Substitutions in a minibinder against an acyl-CoA thioesterase from Pseudobutyrivibrio

Target, acyl-CoA thioesterase (possibly one domain of the full protein): MSEELMEMLAESLNANEFVKYNHIVMDDIELTGATAHIDIVPETLNVLGIAHGGAHFTLADTCAGYTARADGRQYVTQQSNYYFLKGAKSGRITAKGKVVKRTRKFCIIDVEVTDDNGELVSKGTFDYYCVADHQ

Starting binder, a 94-residue minibinder: SALNEDGVPRIPPGATFYGLVAMFALPGETPEERLERIEAAARTLQKTKKARLLELAREQGVTDVEAEVKDVKIRMPTPDGARILVKFRIVRKQ

Folding the sequences together gives this model.
Amino acid sequence: MSEELMEMLAESLNANEFVKYNHIVMDDIELTGATAHIDIVPETLNVLGIAHGGAHFTLADTCAGYTARADGRQYVTQQSNYYFLKGAKSGRITAKGKVVKRTRKFCIIDVEVTDDNGELVSKGTFDYYCVADHQ
Amino acid sequence: SALNEDGVPRIPPGATFYGLVAMFALPGETPEERLERIEAAARTLQKTKKARLLELAREQGVTDVEAEVKDVKIRMPTPDGARILVKFRIVRKQ
Repeated sequence: MSEELMEMLAESLNANEFVKYNHIVMDDIELTGATAHIDIVPETLNVLGIAHGGAHFTLADTCAGYTARADGRQYVTQQSNYYFLKGAKSGRITAKGKVVKRTRKFCIIDVEVTDDNGELVSKGTFDYYCVADHQ
Repeated sequence: SALNEDGVPRIPPGATFYGLVAMFALPGETPEERLERIEAAARTLQKTKKARLLELAREQGVTDVEAEVKDVKIRMPTPDGARILVKFRIVRKQ
């Protein structure tokens, strides 16, 4: 990935109010997969005192979406199937994306979210549709 | 080609790579606490990306290299936003 593309993706992340709202940190972006995390704060928790399903999903969608954007194209989320597997009360949850398929028109990306013990807390698959080709 | 058929970057000596962190200030975080967290993230990025690049190199049969940090840029374009860009170069081991 070029320096210019990395700068543009970082600028996009810093301009994303929903990423800010969810306290998401992007830890790195690679064409094969990005890594991102949330350090759990009270705003992350649902009424049961565990990370909200929406926080898991937004973290995973952000991680997968920037995995897709690593080719320099623009994408929108088209479809996802997601599983919430274990509660996380505190500490860090970390999403790691992995490209399943990248074509001219779409990307399919798996995401696994783990806690500080390396235990899987959520996972899913995301389909991204290419809406602009910015080569 | 800079990529193999699976989209994995090739890791030859002389190649340049970038690592990225993008983050926000936390609620109630002091300027000093924020700076400490940004600097810790920069150190972590350097360590983890270097290890990742060397892992990829090893998988490609390239074992006589190091990943050298060439530049660290920290930018804070808004009151709450920060981004860290680290430039690496693959060099032959001495």

Acyl-CoA thioesterases hydrolyse acyl-CoA to a free fatty acid and coenzyme A. The structures described here are computed models, and the effects on affinity are read from those models at the interface; neither is measured, and whether any of these designs binds in reality is unknown.

The modelled site combines a target helix carrying E3, M6, E7, A10, L13 and N14 with a target strand running from V25 to E30. In the starting design, binder strand 1 (Y18 to F24) lies along that target strand. Binder L20 shares backbone H-bonds with target D28 and rests on target M6, A10 and I29, while binder A22 pairs with target M26. Positive binder side chains face target acids: K49 meets D28 and E30, R52 meets E30, K73 meets E3, and R75 and R83 meet E7. Binder D80 pairs with target K20. At the edge of the site, binder L3 touches target L31, and binder L26 and P27 touch target H23.

Candidate 1. The substitution K49L replaces a lysine on binder helix 1 with leucine, and predicted affinity is far lower. In the starting design, K49 forms salt bridges with target D28 and E30. The model of the variant does not settle on a dependable placement, so no new contacts can be read for L49. The likely reason is that leucine, having no charge, cannot pair with the two acids. The starting design remains the current lead.

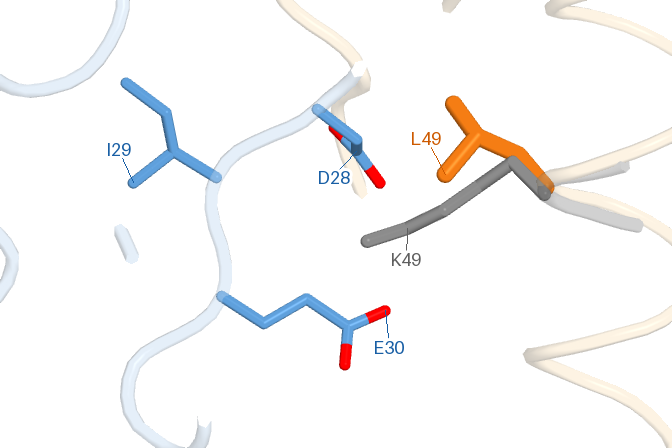
Close-up of K49L, with the variant laid onto the earlier design's pose: old side chain gray, new one orange, and target residues D28, I29 and E30 blue. Each close-up shows one of several predicted models, with close polar atoms joined by dashes; a bond that most other predictions lack is treated as absent in the text.

Candidate 2. R83S exchanges an arginine on binder strand 3 for serine. Predicted affinity is higher, and the variant becomes the current lead. R83 makes a salt bridge with target E7 and lies against target A10 and E11; S83 has only slight contact with target A10 and N14. The contacts alone do not explain a gain that comes with the loss of a salt bridge. One inference is that a small side chain suits this spot better than a long, charged one.

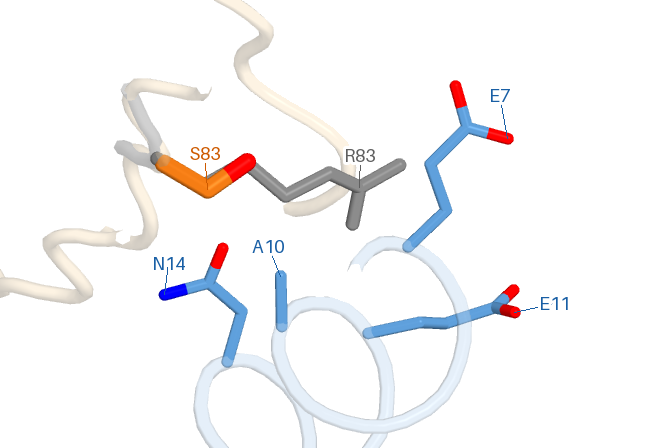
Close-up of R83S, with target residues E7, A10, E11 and N14.

Candidate 3. With R52E, on binder helix 1, predicted affinity falls far below that of the current lead. The original R52 forms a salt bridge with target E30. Its replacement, E52, sits near target D28, which carries the same negative charge. Elsewhere, binder D71 comes close to target E3, another pairing of like charges, although the backbone of binder S83 gains an H-bond to target N14. Reversing the charge beside an acidic patch probably accounts for much of the loss. The current lead stays as it is.

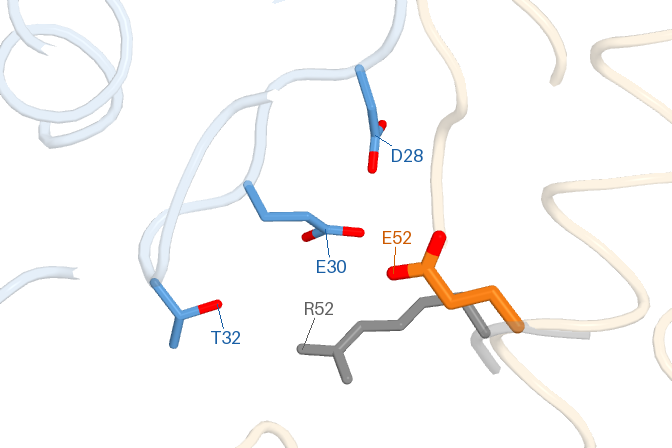
Close-up of R52E, with target residues D28, E30 and T32.

Candidate 4. T16I places isoleucine near the start of binder strand 1, and predicted affinity is about the same. Neither T16 nor I16 has a lasting contact with the target. A position this detached from the interface would be expected to have little influence on it, which fits the result. The substitution is not carried forward.

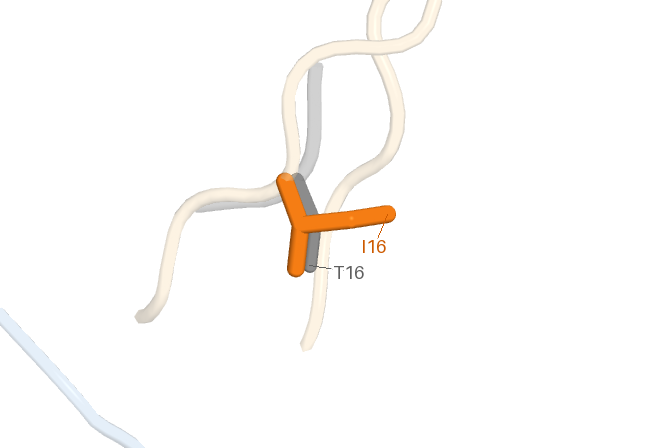
Close-up of T16I, with no target residue close enough to be drawn.

Candidate 5. For G7D, in a binder loop, predicted affinity is essentially unchanged. G7 only grazes target L31 and T32, whereas D7 rests against target L31 and forms a salt bridge with target R102. The added contacts bring no visible benefit, perhaps because a charge pair at the edge of an interface often contributes little. G7 is retained in the current lead.

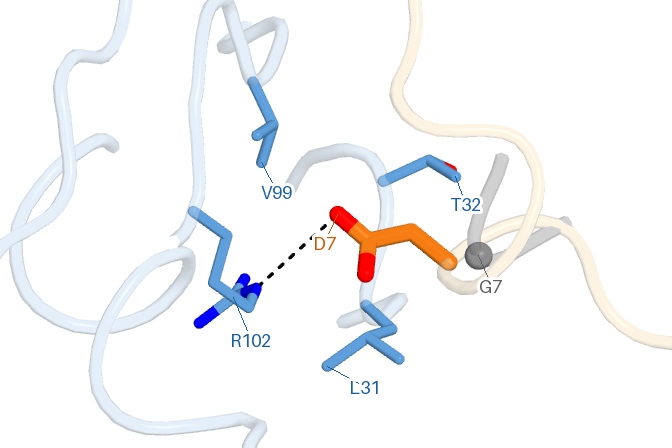
Close-up of G7D, with target residues L31, T32, V99 and R102.

Candidate 6. L20N puts asparagine in the middle of binder strand 1, and the result is a far lower predicted affinity. L20 rests on target M6, A10 and I29, and its backbone H-bonds with target D28. N20 keeps those backbone H-bonds and its contact with target M6, and its side chain adds an H-bond to the M6 backbone, but the contacts with target A10 and I29 are gone. Binder T78 also gains an H-bond to the backbone of target N14. The probable cause is a polar side chain in a greasy pocket, which the new H-bonds do not offset. L20 stays.

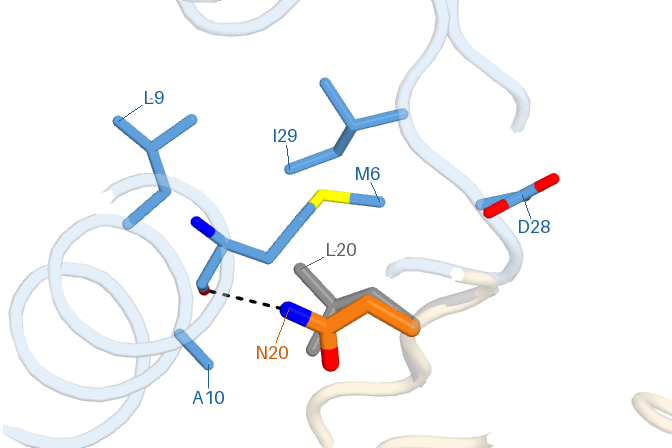
Close-up of L20N, with target residues M6, L9, A10, D28 and I29.

Candidate 7. Y18A trims a tyrosine on binder strand 1 down to alanine, yet predicted affinity is about the same. Y18 lies against target S2, E3 and M6 and H-bonds to E3; A18 touches only M6. Binder K87 gains a salt bridge with target E3, while binder L85 loses its contact with target E7. The new salt bridge may make up for part of what the tyrosine provided. The current lead keeps Y18.

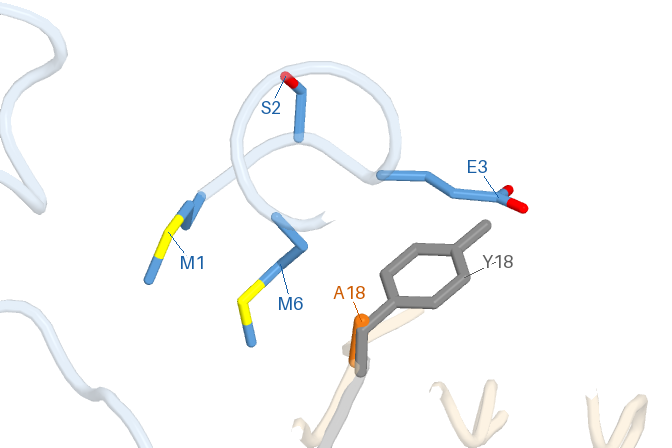
Close-up of Y18A, with target residues M1, S2, E3 and M6.

Candidate 8. Introducing a large aromatic residue on binder strand 1, G19Y leaves predicted affinity far lower. G19 makes only slight contact with target M6 and D28. Y19 reaches target E30, but neighbouring binder L20 loses its contact with target M6 and its backbone H-bonds with target D28. Binder K49 now touches D28, and binder D71 comes close to target E3, which has the same charge. It seems likely that the bulky side chain disturbs the strand pairing next to it. The current lead is unchanged.

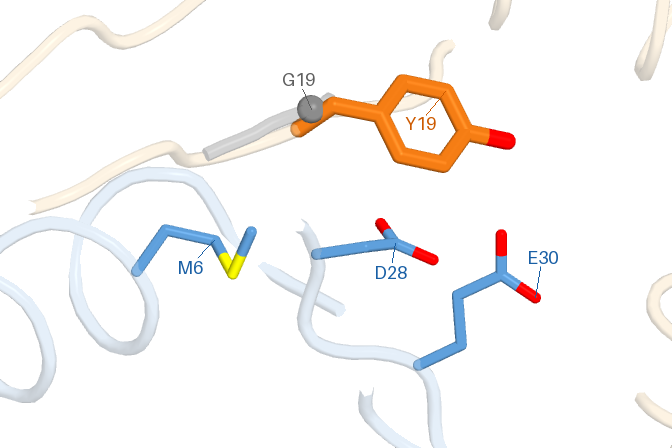
Close-up of G19Y, with target residues M6, D28 and E30.

Candidate 9. G19S tests a much smaller side chain at the same position. Predicted affinity is lower, though the drop is less severe than with tyrosine. The listed contacts do not explain it: S19, like G19, only brushes target M6 and D28. Taken with G19Y, the result suggests that even a small side chain is unwelcome here and a large one more so. G19 is retained.

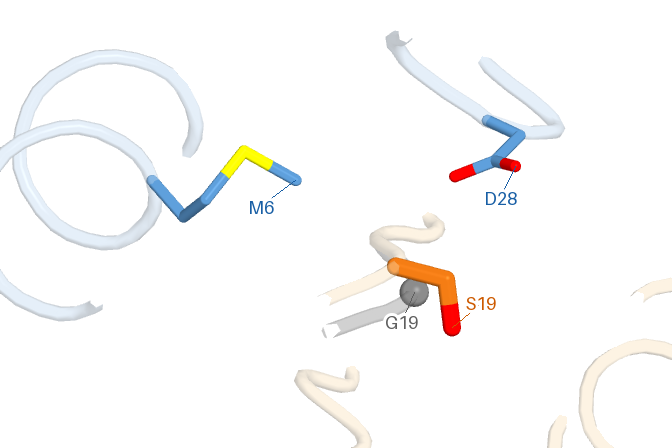
Close-up of G19S, with target residues M6 and D28.

Candidate 10. Y18N returns to position 18 with a smaller polar residue, and predicted affinity is about the same. The tyrosine's contact with target S2 and its H-bond to target E3 disappear. N18 still lies against target E3 and M6, and its side chain H-bonds to the backbone of target M1. One polar contact appears to stand in for another. The substitution is not adopted.

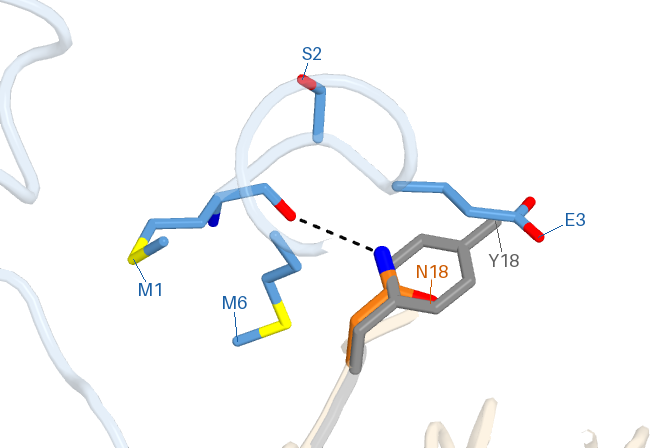
Close-up of Y18N, with target residues M1, S2, E3 and M6.

Candidate 11. Y18L offers a purely greasy side chain at this position, and again predicted affinity barely differs from that of the current lead. L18 keeps the contacts with target E3 and M6 but gives up the one with target S2 and the H-bond to E3. Binder L85 also loses contact with target E7. Leucine's affinity for the greasy M6 side chain may compensate for the missing H-bond. Y18 remains in place.

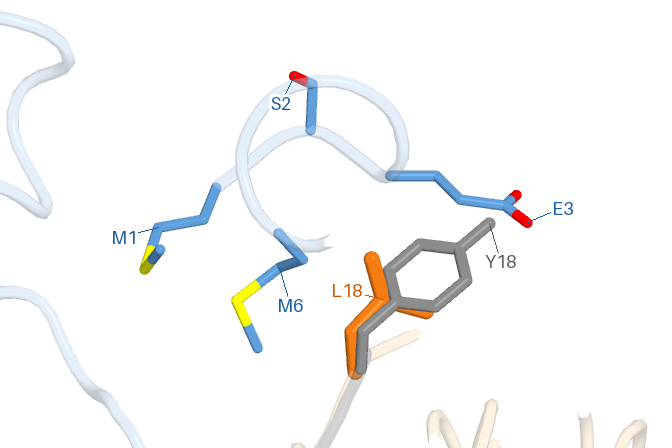
Close-up of Y18L, with target residues M1, S2, E3 and M6.

Candidate 12. Y18K brings a positive charge to position 18, and predicted affinity is lower. K18 touches target E3 and M6, the same pair that L18 reaches, and no salt bridge with E3 appears in the model. The contacts therefore do not account for the difference. Since alanine, asparagine and leucine all leave the prediction about level, the charge itself is a possible cause. The current lead stands.

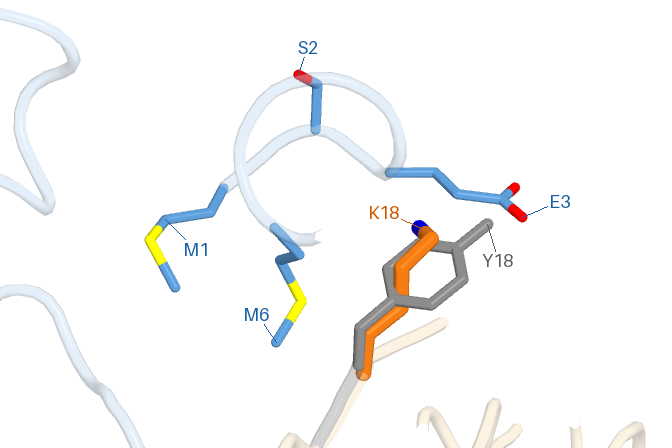
Close-up of Y18K, with target residues M1, S2, E3 and M6.

Candidate 13. A82N, on binder strand 3, gives a far lower predicted affinity. In the current lead, the backbone of A82 H-bonds to target N14. The variant's model finds no dependable placement on the target, so what N82 would touch cannot be stated. A larger, more polar side chain may fit poorly where alanine sits, but this is only an inference. A82 is kept.

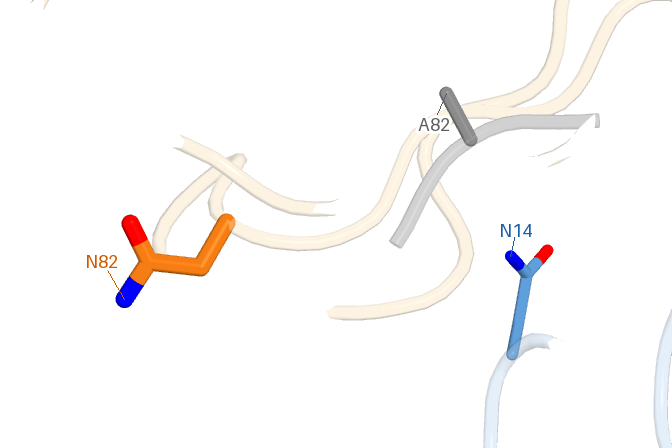
Close-up of A82N, with the variant laid onto the earlier design's pose and target residue N14 shown.

Candidate 14. P27Q alters the binder loop that follows strand 1, with predicted affinity about the same. P27 rests against target H23, and Q27 has no lasting contact with the target. Losing this contact costs little in the prediction, which suggests that it adds little to the interface. The proline is retained.

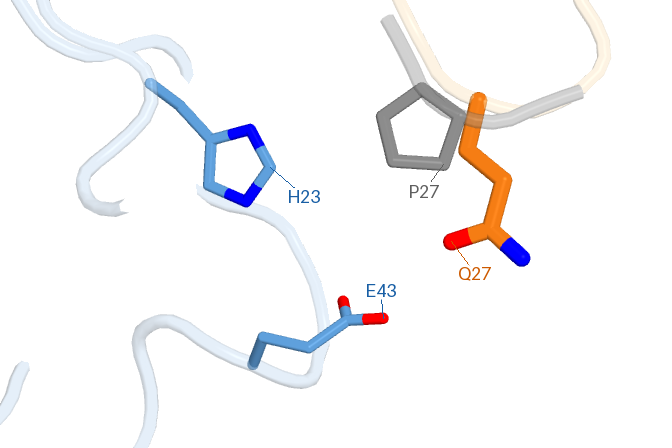
Close-up of P27Q, with target residues H23 and E43.

Candidate 15. G81A adds a single methyl group at the start of binder strand 3. Predicted affinity is higher, and this variant, which also contains S83, becomes the current lead. G81 barely meets target N14, while A81 rests firmly against it. In exchange, the backbone of binder M23 loses an H-bond to the same target residue. The closer fit of the small methyl group against N14 is a plausible source of the gain.

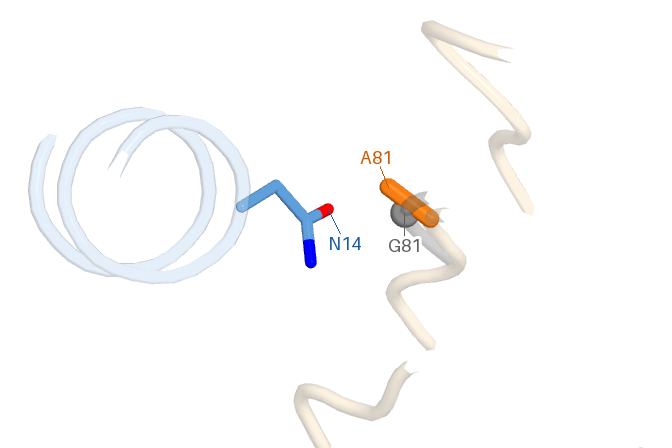
Close-up of G81A, with target residue N14.

Candidate 16. L26R swaps a greasy loop residue of the binder for a charged one, and predicted affinity is about the same. L26 lies against target H23. R26 leaves that residue and forms a salt bridge with target D39, but it also comes near target R92, which is positively charged as well. Attraction and repulsion may roughly cancel. L26 stays in the current lead.

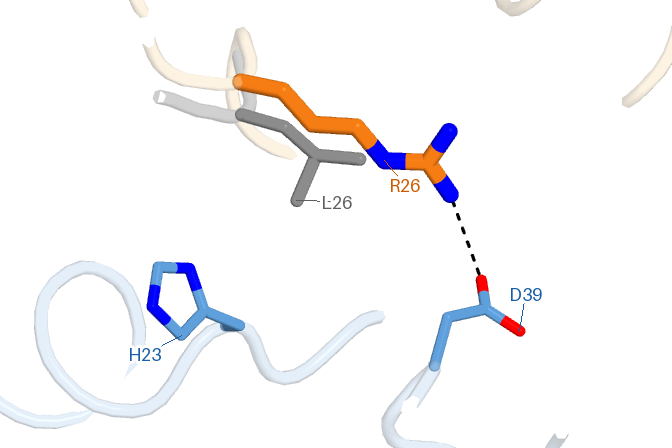
Close-up of L26R, with target residues H23 and D39.

Candidate 17. E36A removes a negative charge from binder helix 1 without a noticeable change in predicted affinity. Neither E36 nor A36 has a lasting contact with the target, so a neutral result is unsurprising. The current lead is unaltered.

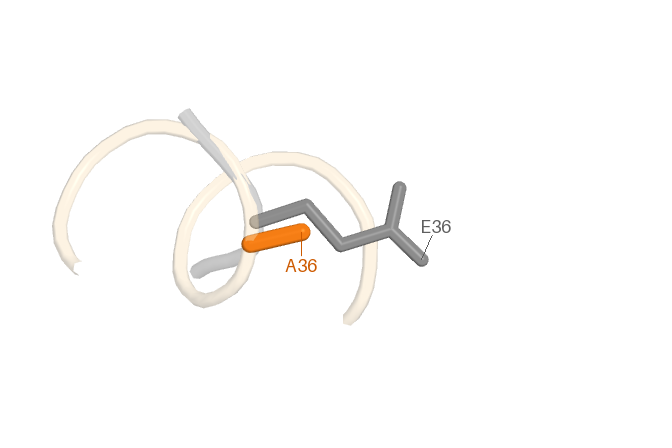
Close-up of E36A, with no target residue close enough to be drawn.

Candidate 18. L3V shortens a greasy side chain in the loop near the binder's N-terminus, and predicted affinity is about the same. L3 has only a light contact with target L31 in the current lead, and V3 has none that lasts. So slight a contact probably contributes little. L3 is retained.

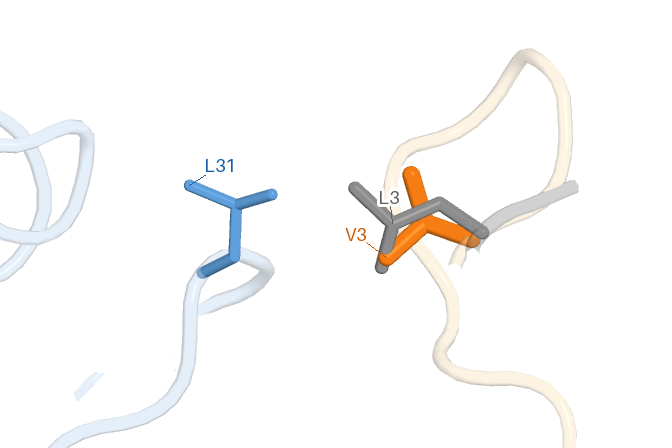
Close-up of L3V, with target residue L31.

Candidate 19. L20P places proline in the middle of binder strand 1, and predicted affinity is far lower. L20 contacts target M6, A10 and I29 and shares backbone H-bonds with target D28. P20 keeps only the contact with I29, although binder K49 now also touches D28. Proline is poorly suited to strand pairing, which probably explains the lost backbone H-bonds. The substitution is not adopted.

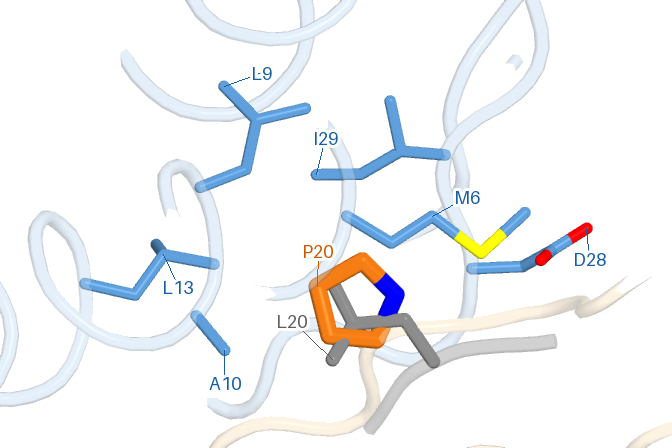
Close-up of L20P, with target residues M6, L9, A10, L13, D28 and I29.

The best design overall is therefore the starting binder with R83S and G81A, and its predicted affinity is far higher than that of the starting design.

Final binder: SALNEDGVPRIPPGATFYGLVAMFALPGETPEERLERIEAAARTLQKTKKARLLELAREQGVTDVEAEVKDVKIRMPTPDAASILVKFRIVRKQ

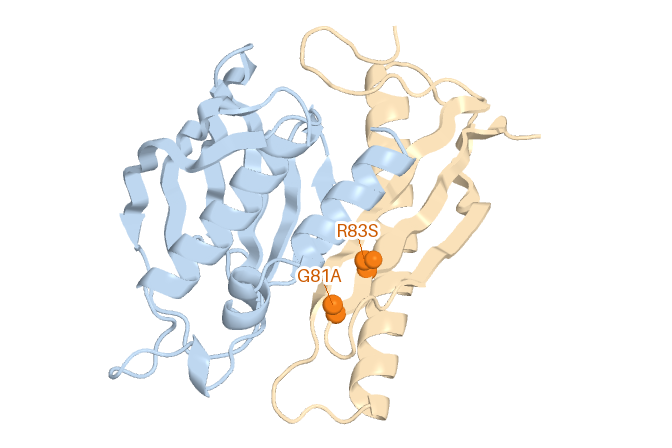
The whole final complex, with the target pale blue, the binder pale orange, and the side chains that differ from the start shown as orange spheres.

What the predictions favor at this site is a greasy, well-paired strand flanked by positive charges. Binder position 20 is central. Leucine fills the space between target M6, A10 and I29 while its backbone pairs with target D28, and both asparagine, which keeps the pairing, and proline, which loses it, are predicted to be far worse. Next to it, position 19 favors glycine, since serine lowers the prediction and tyrosine lowers it further.

The acidic patch at target D28 and E30 favors positive side chains at binder positions 49 and 52. Neutral leucine at 49 and negative glutamate at 52 both bring large predicted losses. Binder K73 and R75 face target E3 and E7 in the same manner, and D80 faces target K20, but none of these three was varied, so their importance is only inferred.

Charge does not help everywhere. At position 83, serine is predicted to be better than an arginine that has a salt bridge. Around target N14, small residues are favored: alanine over glycine at 81, and alanine over asparagine at 82. Position 18 accepts tyrosine, alanine, asparagine or leucine about equally, but lysine less well. Changes at the loop positions tested, 3, 7, 26 and 27, make little difference, even where they create a new salt bridge, and the same holds for positions 16 and 36, which have no lasting contact with the target.

For a new binder to this site, the predictions favor protecting the strand pairing and the leucine at its center, keeping positive charge opposite D28 and E30, and using small side chains beside N14. They advise against bulk at position 19, polar residues or proline at position 20, and negative charge facing the target's acids.